The target was ribonuclease P protein component 1, from Archaea.

Target sequence: MKEHNFSLKPENLPMHELNGLKVRVSKSKDANKKSLQGRILWETKKTFEIETRTGVKKTAKRECEFEFEVQGKRVRIEGRLLEARPEDRIKIFAKKMRMV

Starting antibody Fv, with the heavy and light chains each numbered sequentially: VH: DVQLQESGPSLVKPSQTLSLTCSVTGDAEKVDYWSWIRKFPGNRLEYMGFVYDEDRTNYNPSLKSRISITRDTSKNQYYLDLNSVTTEDTATYYCANLVLGYWGQGTLVTVSA VL: DIVLTQSPATLSVTPGNSVSLSCRASQSIYQNLHWYQQKSHESPRLLIKYANELQSGIPSRFSGSGSGTDFTLSINSVETEDFGMYFCQQTRNKSLTFGGGTKLEIK

Predicted complex (target, then binder):
């Protein structure tokens, strides 16, 4: 599948490529990850690897809520809703939009 | 500030293991992401691998069967082992923190009989 | 692997003039592109992160632009200390790759 390249907006964040985006862990089951802040360096289906000031931290999506800054707005999203690769998230969210 | 210094042999024979040490001093002693990069004759840079988040590693697939990157946090040292070297492994080897943009001075390693 | 193609291979410029260096990715890397400078007998120095974020201590005559597959490093009013090698590097995935470099030399 060819990668999609569209402008990042708060409403399309779940379908957008997340690598390189600034992020903060706003909630976490793992206390060591709470308030972790940086940029998403890499992601897998179930994890983000976050570039922080001191290094790269692997973070389970399902265990966290994440806060992104997009167009000056704070967007919080539960990590379990991001448990897919970018290309798969486009399909998942497009289906949800049709069902609403 | 962070200072990185590579050390190890400057000459290694074919089929042997190339072993290098990166010694880290300064403010980044708590940093847990360290990579090895090499520069071939002709100025081509190649990412080799990194160790991070305790002892997790990621290696360049082209080197995966031959490379090992490890660390000793009590000594603030990071190690590269590259097995079964050939003359094509002749390069200047750098340790670096690519997240923060710090690089060592580099050490030239020649692989020759 | 994501291939980064830098052009031109060599760029000769008279100090005071401006130049643009190109880096093209074999697939979209969004803004996950970083620029390094390496002068003779020195270690690489990070100039720009994430396509356009100028690093602390880097002169403002350096700037970066682009996204997706086409990226540019611009040097406004080149100074004699600017010549050397310039490399782009991507972090879109863990198979990190560098471009082949552009040599900037004094005309």
């Amino acid at each position: 599948m060819k990668e999609h390249n569209f402008s990042l907006k708060p409403e399309n964040l779940p379908m957008h490529e997340l690598n390189g985006l600034k992020v903060r862990v706003s909630k976490s089951k793992d206390a060591n990850k709470k308030s972790l802040q940086g940029r998403i360096l890499w992601e897998t289906k179930k994890t983000f690897e976050i570039e922080t000031r001191t290094g790269v931290k692997k973070t389970a999506k399902r265990e966290c809520e994440f806060e992104f800054e997009v167009q000056g707005k704070r967007v919080r999203i539960e990590g379990r809703l991001l448990e897919a690769r970018p290309e798969d998230r486009i399909k998942i969210f497009a289906k949800k939009m049709r069902m609403v | 500030d962070v200072q990185l210094q590579e050390s190890g042999p400057s000459l290694v024979k074919p089929s042997q293991t190339l072993s290098l040490t990166c010694s880290v001093t300064g403010d980044a002693e708590k940093v847990d992401y360290w990579s090895w990069i090499r520069k071939f004759p002709g100025n081509r840079l190649e990412y080799m691998g990194f160790v991070y988040d305790e002892d997790r590693t990621n290696y360049n697939p082209s080197l995966k069967s031959r490379i090992s990157i490890t660390r000793d946090t009590s000594k603030n040292q990071y190690y590269l082992d590259l097995n079964s070297v050939t003359t094509e492994d002749t390069a200047t080897y750098y340790c670096a923190n690519l997240v923060l943009g710090y690089w060592g001075q580099g050490t030239l390693v020649t692989v020759s009989a | 692997d994501i291939v980064l193609t830098q052009s031109p291979a060599t760029l000769s410029v008279t100090p005071g003039n401006s130049v643009s260096l190109s880096c093209r990715a074999s697939q979209s890397i969004y803004q996950n592109l970083h620029w390094y400078q390496q002068k003779s007998h020195e270690s690489p120095r990070l100039l720009i992160k994430y396509a356009n974020e100028l690093q602390s201590g880097i002169p403002s005559r350096f700037s970066g632009s682009g996204s997706g597959t086409d990226f540019t490093l611009s040097i406004n009013s080149v100074e004699t200390e600017d010549f050397g090698m310039y490399f782009c590097q991507q972090t879109r995935n863990k198979s990190l790759t560098f471009g082949g470099g552009t040599k900037l030399e004094i005309k």

All structures and binding effects described here were predicted by computer, and none were measured in the laboratory.

## Mutant 1: light Y50A

Light Y50A, in CDR-L2 of the starting design, was predicted to diminish binding greatly. The tyrosine had rested against target G20 and R39 and donated a hydrogen bond to target E51. With alanine, the complex could not be modelled reliably, suggesting that the ring, its hydroxyl or both anchored the antibody. The starting design remained the template, the best design so far and the basis for the next mutant.

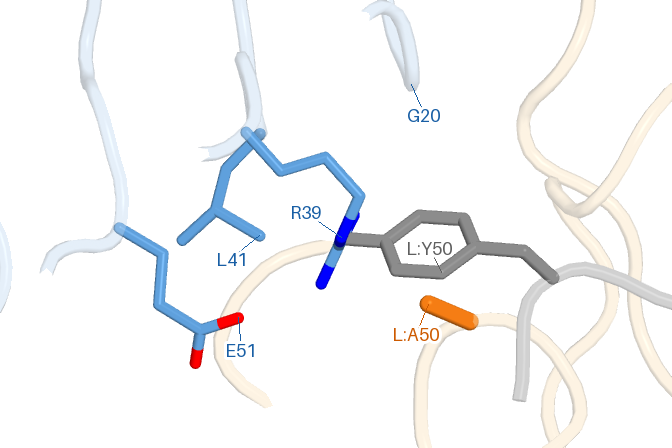
Light Y50A near target G20, R39, L41 and E51, with the old side chain in gray, the new one in orange and target residues in blue. The close-ups each come from a single predicted structure, whose polar contacts are dashed; a bond that most other predictions lack is treated as absent in the text.

## Mutant 2: light Y30T and K94S

With light Y30T in CDR-L1 and light K94S in CDR-L3, predicted affinity was far lower. Y30 had no consistent contact with the target, while K94 lay against target W42. No dependable binding position emerged for the mutant. Serine may have been too short to cover the tryptophan, but the two effects could not be separated, and neither substitution was kept.

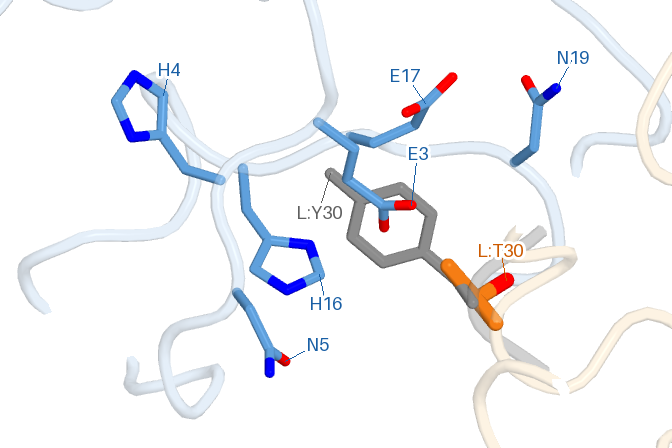
Light Y30T near target E3, H4, N5, H16, E17 and N19.

## Mutant 3: heavy D32N and light T91N

Heavy D32N in CDR-H1, combined with light T91N in CDR-L3, was predicted to boost binding. Neither residue at heavy 32 engaged the target consistently. Light T91 had grazed target W42, and the asparagine grazed both L41 and W42 as the antibody settled into a shifted position. These faint contacts did not explain the gain or show which substitution supplied it. Both entered the template.

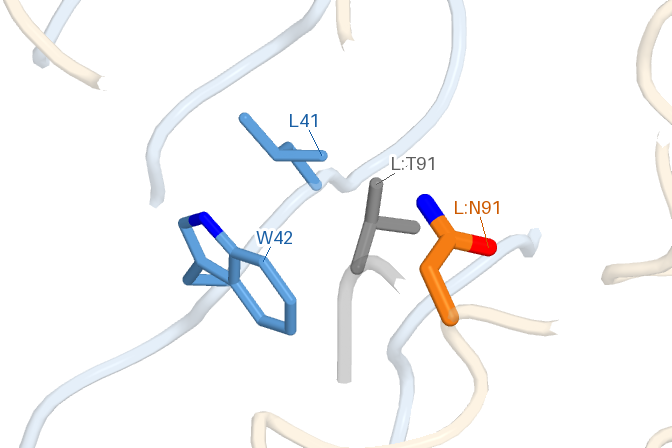
Light T91N beside target L41 and W42.

## Mutant 4: light Q31W

The CDR-L1 substitution light Q31W made the modelled interaction weaker. Glutamine had hydrogen-bonded to target R39, whereas tryptophan bonded to the backbone of G20 and leaned on G20 and L21. Other contacts appeared, including a salt bridge from light K94 to target E49, but light R92 lost a hydrogen bond to the target N19 backbone. The bulky ring may have displaced more useful polar contacts, and Q31 was retained.

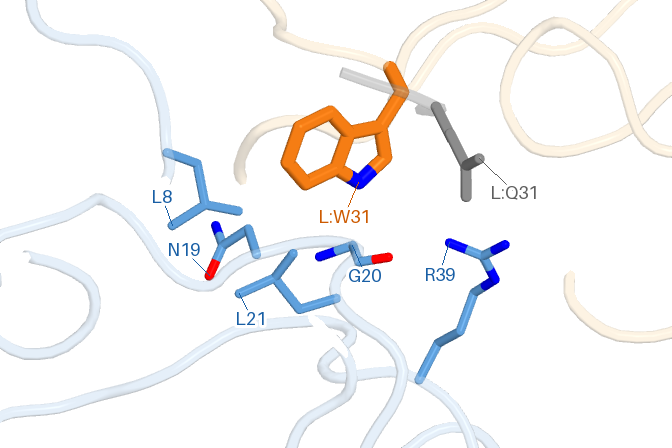
Light Q31W with target L8, N19, G20, L21 and R39.

## Mutant 5: light E53L

Light E53L, in CDR-L2, was predicted to be harmful. The glutamate had formed a salt bridge with target R39, which leucine only brushed, and light L96 also lost contact with target W42. A hydrophobic side chain probably suited this basic patch of the target's strands less well than an acid. The template was unchanged.

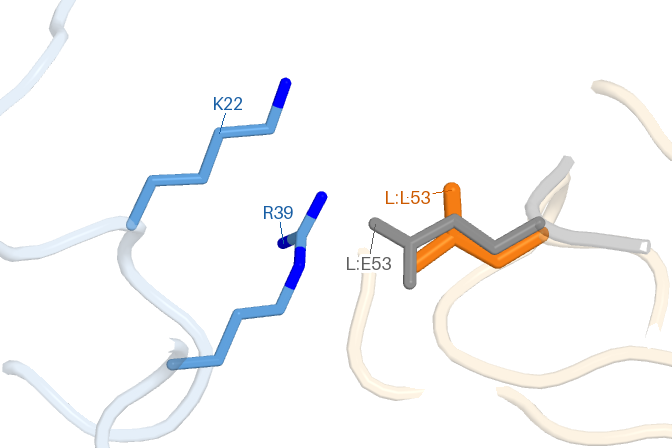
Light E53L near target K22 and R39.

## Mutant 6: light Y50D and E53R

When light Y50D and E53R were made together in CDR-L2, predicted affinity was lower. D50 took over the salt bridge to target R39 but gave up the tyrosine's hydrogen bond to E51, and R53 found no regular partner. The antibody moved, bringing heavy Y52 and R56 onto target E49 while light Q31, R92 and L96 lost contacts. Relocating the salt bridge apparently did not make up for these losses, and the pair was dropped.

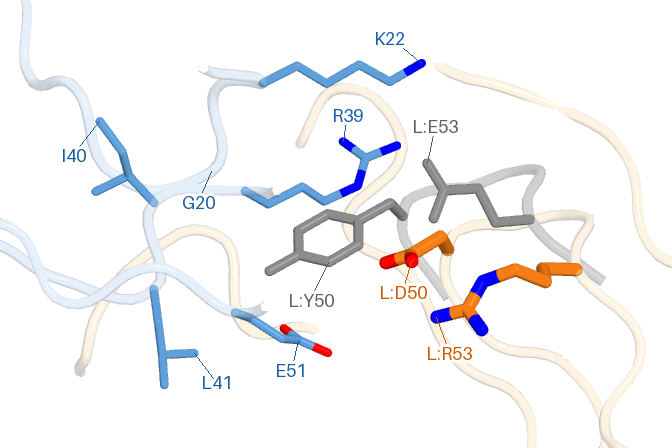
Light Y50D and E53R with target G20, K22, R39, I40, L41 and E51.

## Mutant 7: light N32S and N91I

Light N32S in CDR-L1 and light N91I in CDR-L3 together made the modelled interaction much weaker. The asparagines had made only glancing contacts, N32 with target N19 and G20, and N91 with L41 and W42. The mutant could not be placed on the target with confidence. Losing such faint contacts hardly explained this, though either asparagine might have supported the loop shapes. Both were retained.

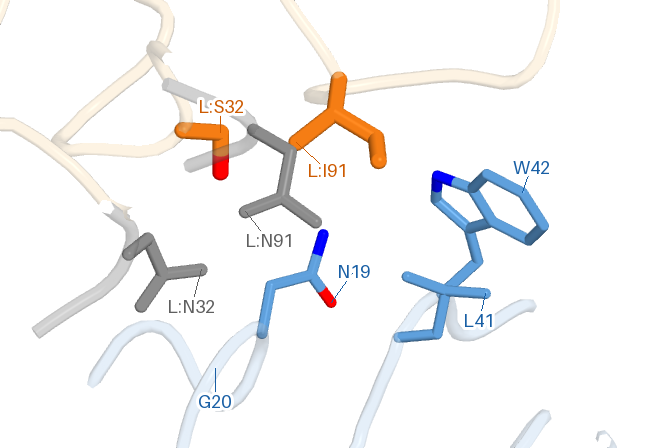
Light N32S and N91I near target N19, G20, L41 and W42.

## Mutant 8: light E53D

Light E53D was predicted to be harmless, with no clear benefit. The shorter acid no longer held the salt bridge to target R39, while heavy Y33 gained contact with target V56. Set beside E53L, this suggested that negative charge near the basic patch mattered more than that particular bridge. The template kept E53.

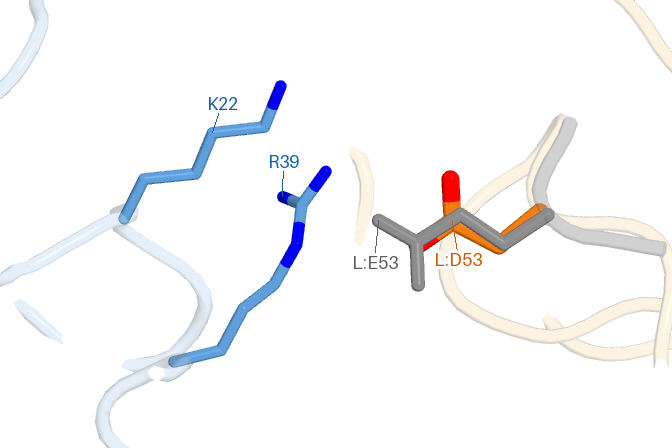
Light E53D near target K22 and R39.

## Mutant 9: heavy K30R and light Y30I

Pairing heavy K30R in CDR-H1 with light Y30I was predicted to diminish binding. Arginine, like lysine, only skimmed target T54 and G55, and isoleucine preserved the contact that tyrosine now made with target L8. Heavy Y33 and Y52 gained contacts, but light Q31 lost its hydrogen bond to target R39. That loss may have contributed, although it could not be traced to either substitution. Neither was carried forward.

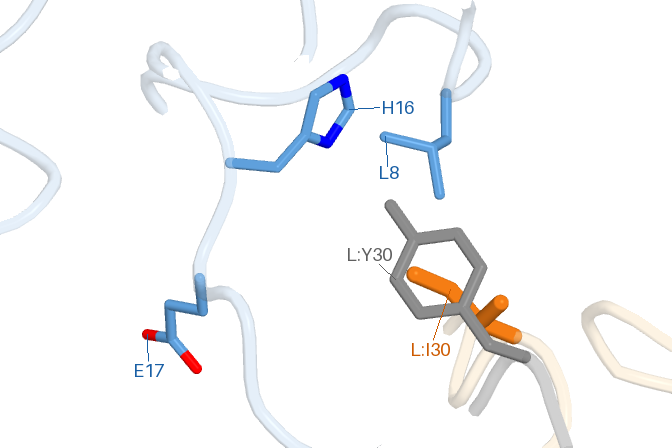
Light Y30I with target L8, H16 and E17.

## Mutant 10: heavy K30M and light Y50K

For heavy K30M with light Y50K, predicted affinity was much lower. K30 had only skirted target T54, G55 and V56, whereas Y50 had lain against R39 and hydrogen-bonded to E51. The mutant yielded no trustworthy complex and was discarded. Given Y50A, losing the tyrosine was the likelier cause, and lysine would also have brought positive charge close to target R39.

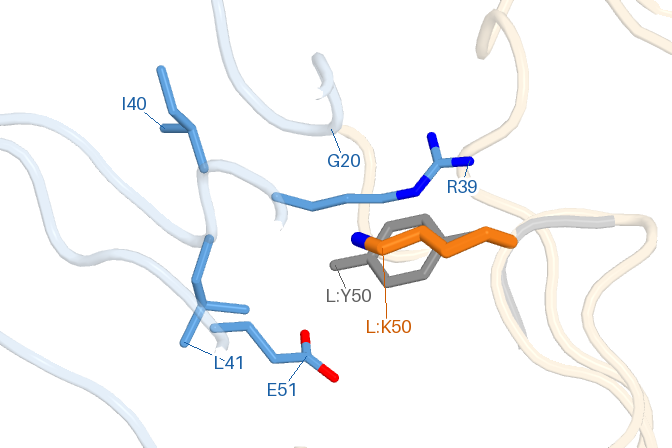
Light Y50K, with the mutant overlaid on the template's pose, near target G20, R39, I40, L41 and E51.

## Mutant 11: heavy Y33H and light K94F

The modelled interaction got weaker with heavy Y33H in CDR-H1 and light K94F. Y33 had spanned target L41, W42 and E49, while histidine reached only W42. The antibody adopted a different binding mode, in which F94 lay against target E17, P86, E87 and I90 instead of W42, with its backbone bonded to E17. This new patch seemingly did not replace the old contacts, and the template stood.

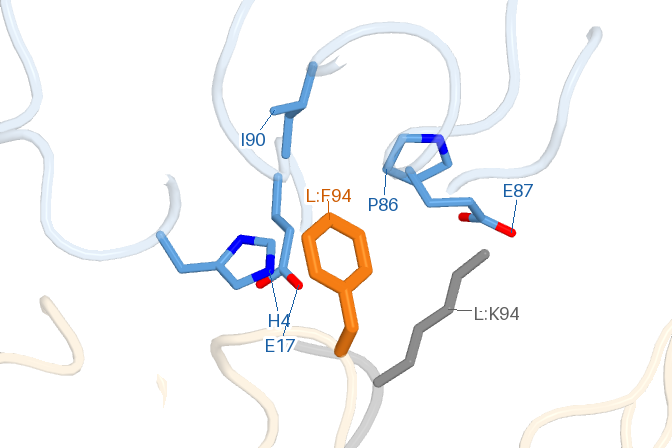
Light K94F, with the template overlaid on the mutant's pose, near target H4, E17, P86, E87 and I90.

## Mutant 12: light Y30G

On its own, light Y30G was predicted to be harmful. Glycine lost the contact with target L8, the antibody shifted, and light Q31 and R92 lost hydrogen bonds to target R39 and the N19 backbone, respectively. The tyrosine may have helped hold its neighbors in place, which would also fit the mutants carrying threonine or isoleucine here. Y30 stayed.

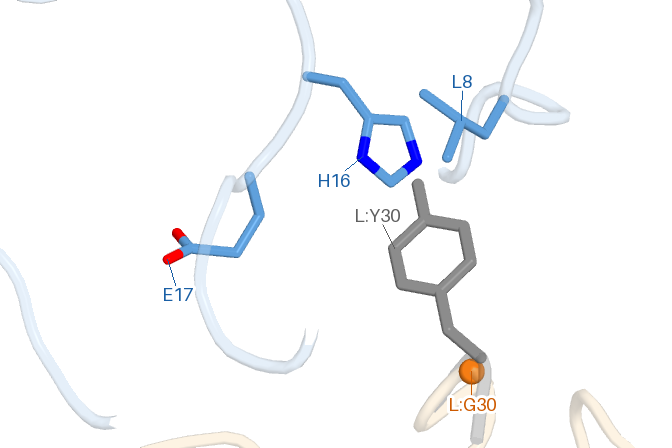
Light Y30G near target L8, H16 and E17.

## Mutant 13: heavy Y52D and G101N

Heavy Y52D in CDR-H2 and heavy G101N in CDR-H3 gave a higher predicted affinity. Y52 had lacked a regular partner, but aspartate formed a salt bridge with target K58, as did nearby heavy E54. Position 101 had no lasting contact before or after. As the antibody shifted, heavy N32 and Y33 gained contacts with target G55 and V56, respectively, while light Q31 and R92 each lost a hydrogen bond. Charge pairing with K58 was a plausible cause, though Y52D was not tested alone. Both substitutions joined the template.

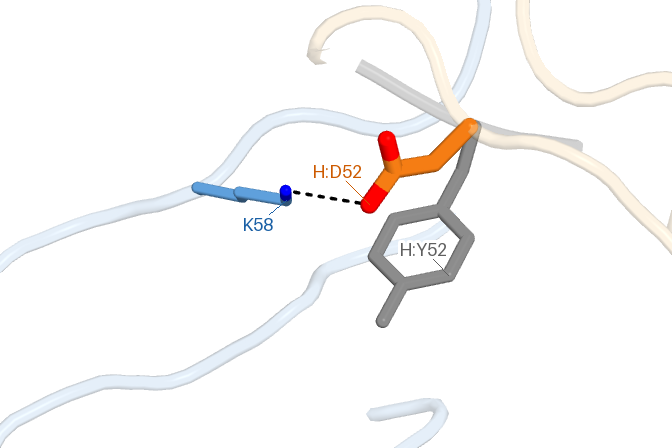
Heavy Y52D and target K58, with the previous template overlaid on the mutant's pose.

## Mutant 14: light R92L

Light R92L, in CDR-L3, was predicted to be helpful. Arginine had formed salt bridges with target E3 and E17. Leucine gave these up but still lay against E17 and kept the hydrogen bond from its own backbone to N19. Light Q31 and N32 gained hydrogen bonds to the backbones of target G20 and N19, respectively. The shorter side chain may have let CDR-L1 seat more closely, outweighing salt bridges to target loops. This mutant became the template.

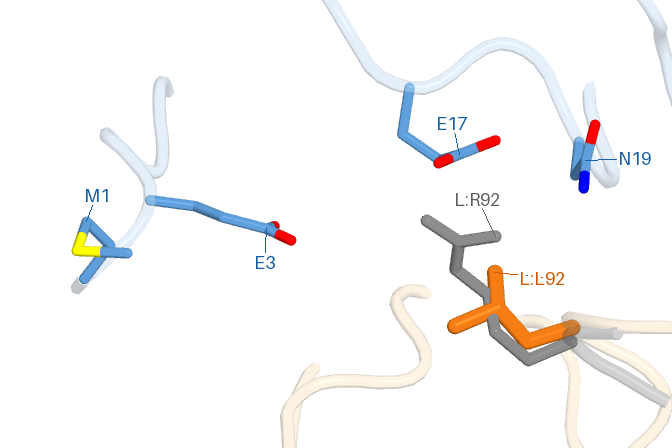
Light R92L with target M1, E3, E17 and N19.

## Mutant 15: light Q31M and L92H

Light Q31M with light L92H left predicted affinity about the same. Methionine lost the glutamine's contact and hydrogen bond with target G20, while histidine reproduced the leucine's contacts with E17 and N19. The G20 bond thus appeared dispensable, unless histidine compensated for its loss. The pair was not adopted.

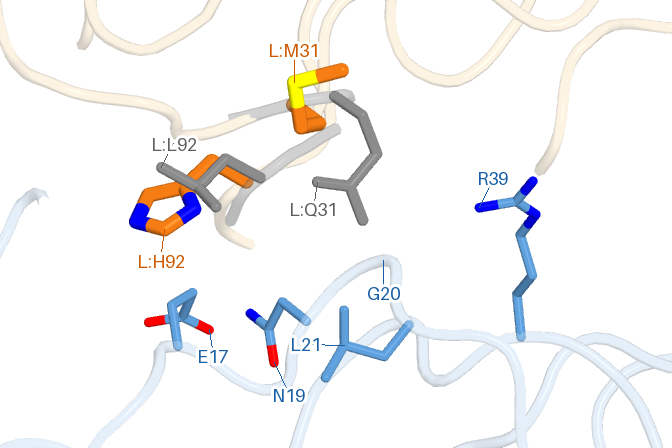
Light Q31M and L92H near target E17, N19, G20, L21 and R39.

## Mutant 16: light L96P

Light L96P, in CDR-L3, was predicted to diminish binding. Leucine had pressed against target W42, and proline did not. Heavy F50 also lost contact with W42, although light N91 gained some. Proline probably left the tryptophan less well enclosed and may have altered the loop backbone, so L96 was kept.

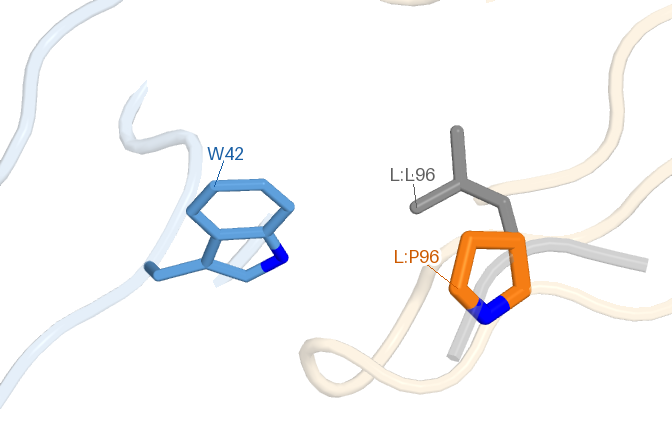
Light L96P beside target W42.

## Mutant 17: heavy N32L and light Y50R

Combining heavy N32L with light Y50R made the modelled interaction far weaker. N32 had nestled against target G55 and V56 and hydrogen-bonded to the V56 backbone, which a leucine side chain cannot do. Y50 had its contacts with target G20, R39 and E51. No reliable complex was obtained, echoing Y50A and Y50K, though N32L may have shared the blame. The template was unchanged.

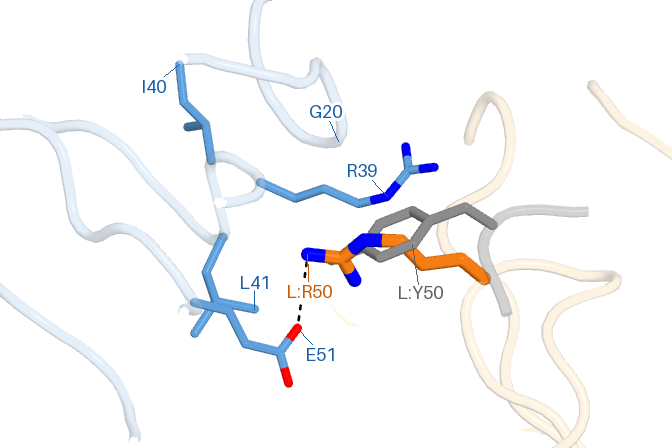
Light Y50R near target G20, R39, I40, L41 and E51.

## Mutant 18: light K94R

Light K94R was predicted to be neutral. Like lysine, arginine lay along target W42 and formed a salt bridge with E49. A long side chain with a positive tip seemed to serve both purposes, and the template kept K94.

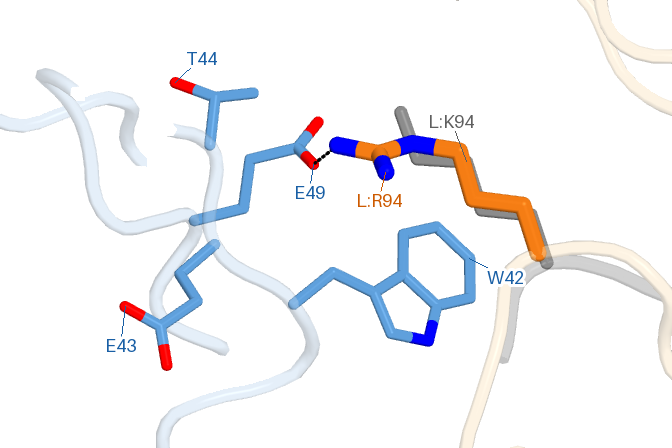
Light K94R with target W42, E43, T44 and E49.

## The final design and the target's preferences

Mutant 14 was the best design overall, carrying heavy D32N, Y52D and G101N and light T91N and R92L. Its interface was modelled with confidence, and its predicted affinity was far higher than that of the starting design.

Final sequences: VH: DVQLQESGPSLVKPSQTLSLTCSVTGDAEKVNYWSWIRKFPGNRLEYMGFVDDEDRTNYNPSLKSRISITRDTSKNQYYLDLNSVTTEDTATYYCANLVLNYWGQGTLVTVSA VL: DIVLTQSPATLSVTPGNSVSLSCRASQSIYQNLHWYQQKSHESPRLLIKYANELQSGIPSRFSGSGSGTDFTLSINSVETEDFGMYFCQQNLNKSLTFGGGTKLEIK

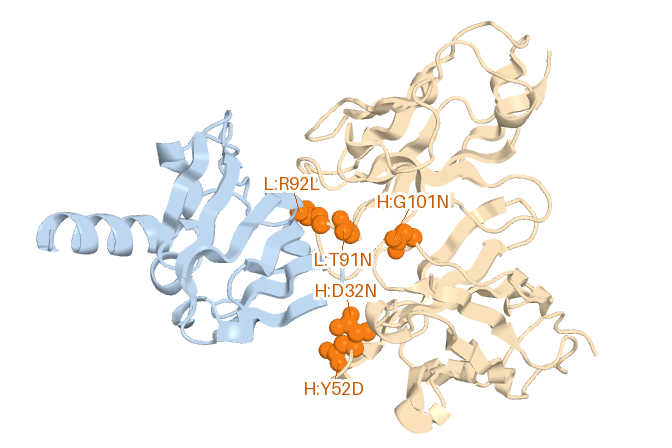
The final complex, with the target in pale blue, the antibody in pale orange and side chains that differ from the start as orange spheres.

The predictions favored tyrosine at light 50, lying against target G20 and R39 and hydrogen-bonding to E51. They also favored enclosing target W42 with hydrophobic side chains (heavy F50 and L98, light L96) and a long basic residue at light 94 that also reached target E49.

Complementary charges surrounded this core: an acid at light 53 near target R39, light framework K49 opposite E51, and heavy D52 and E54 opposite K58. Heavy N32 and Y33 held target V56, and light N32 bonded to the target N19 backbone. At light 92, leucine was preferred to arginine despite the lost salt bridges.

The predictions argued against replacing light Y50 and against glycine at light 30, tryptophan at light 31, leucine at light 53 and proline at light 96. New contacts were not enough in themselves when established ones were lost in exchange.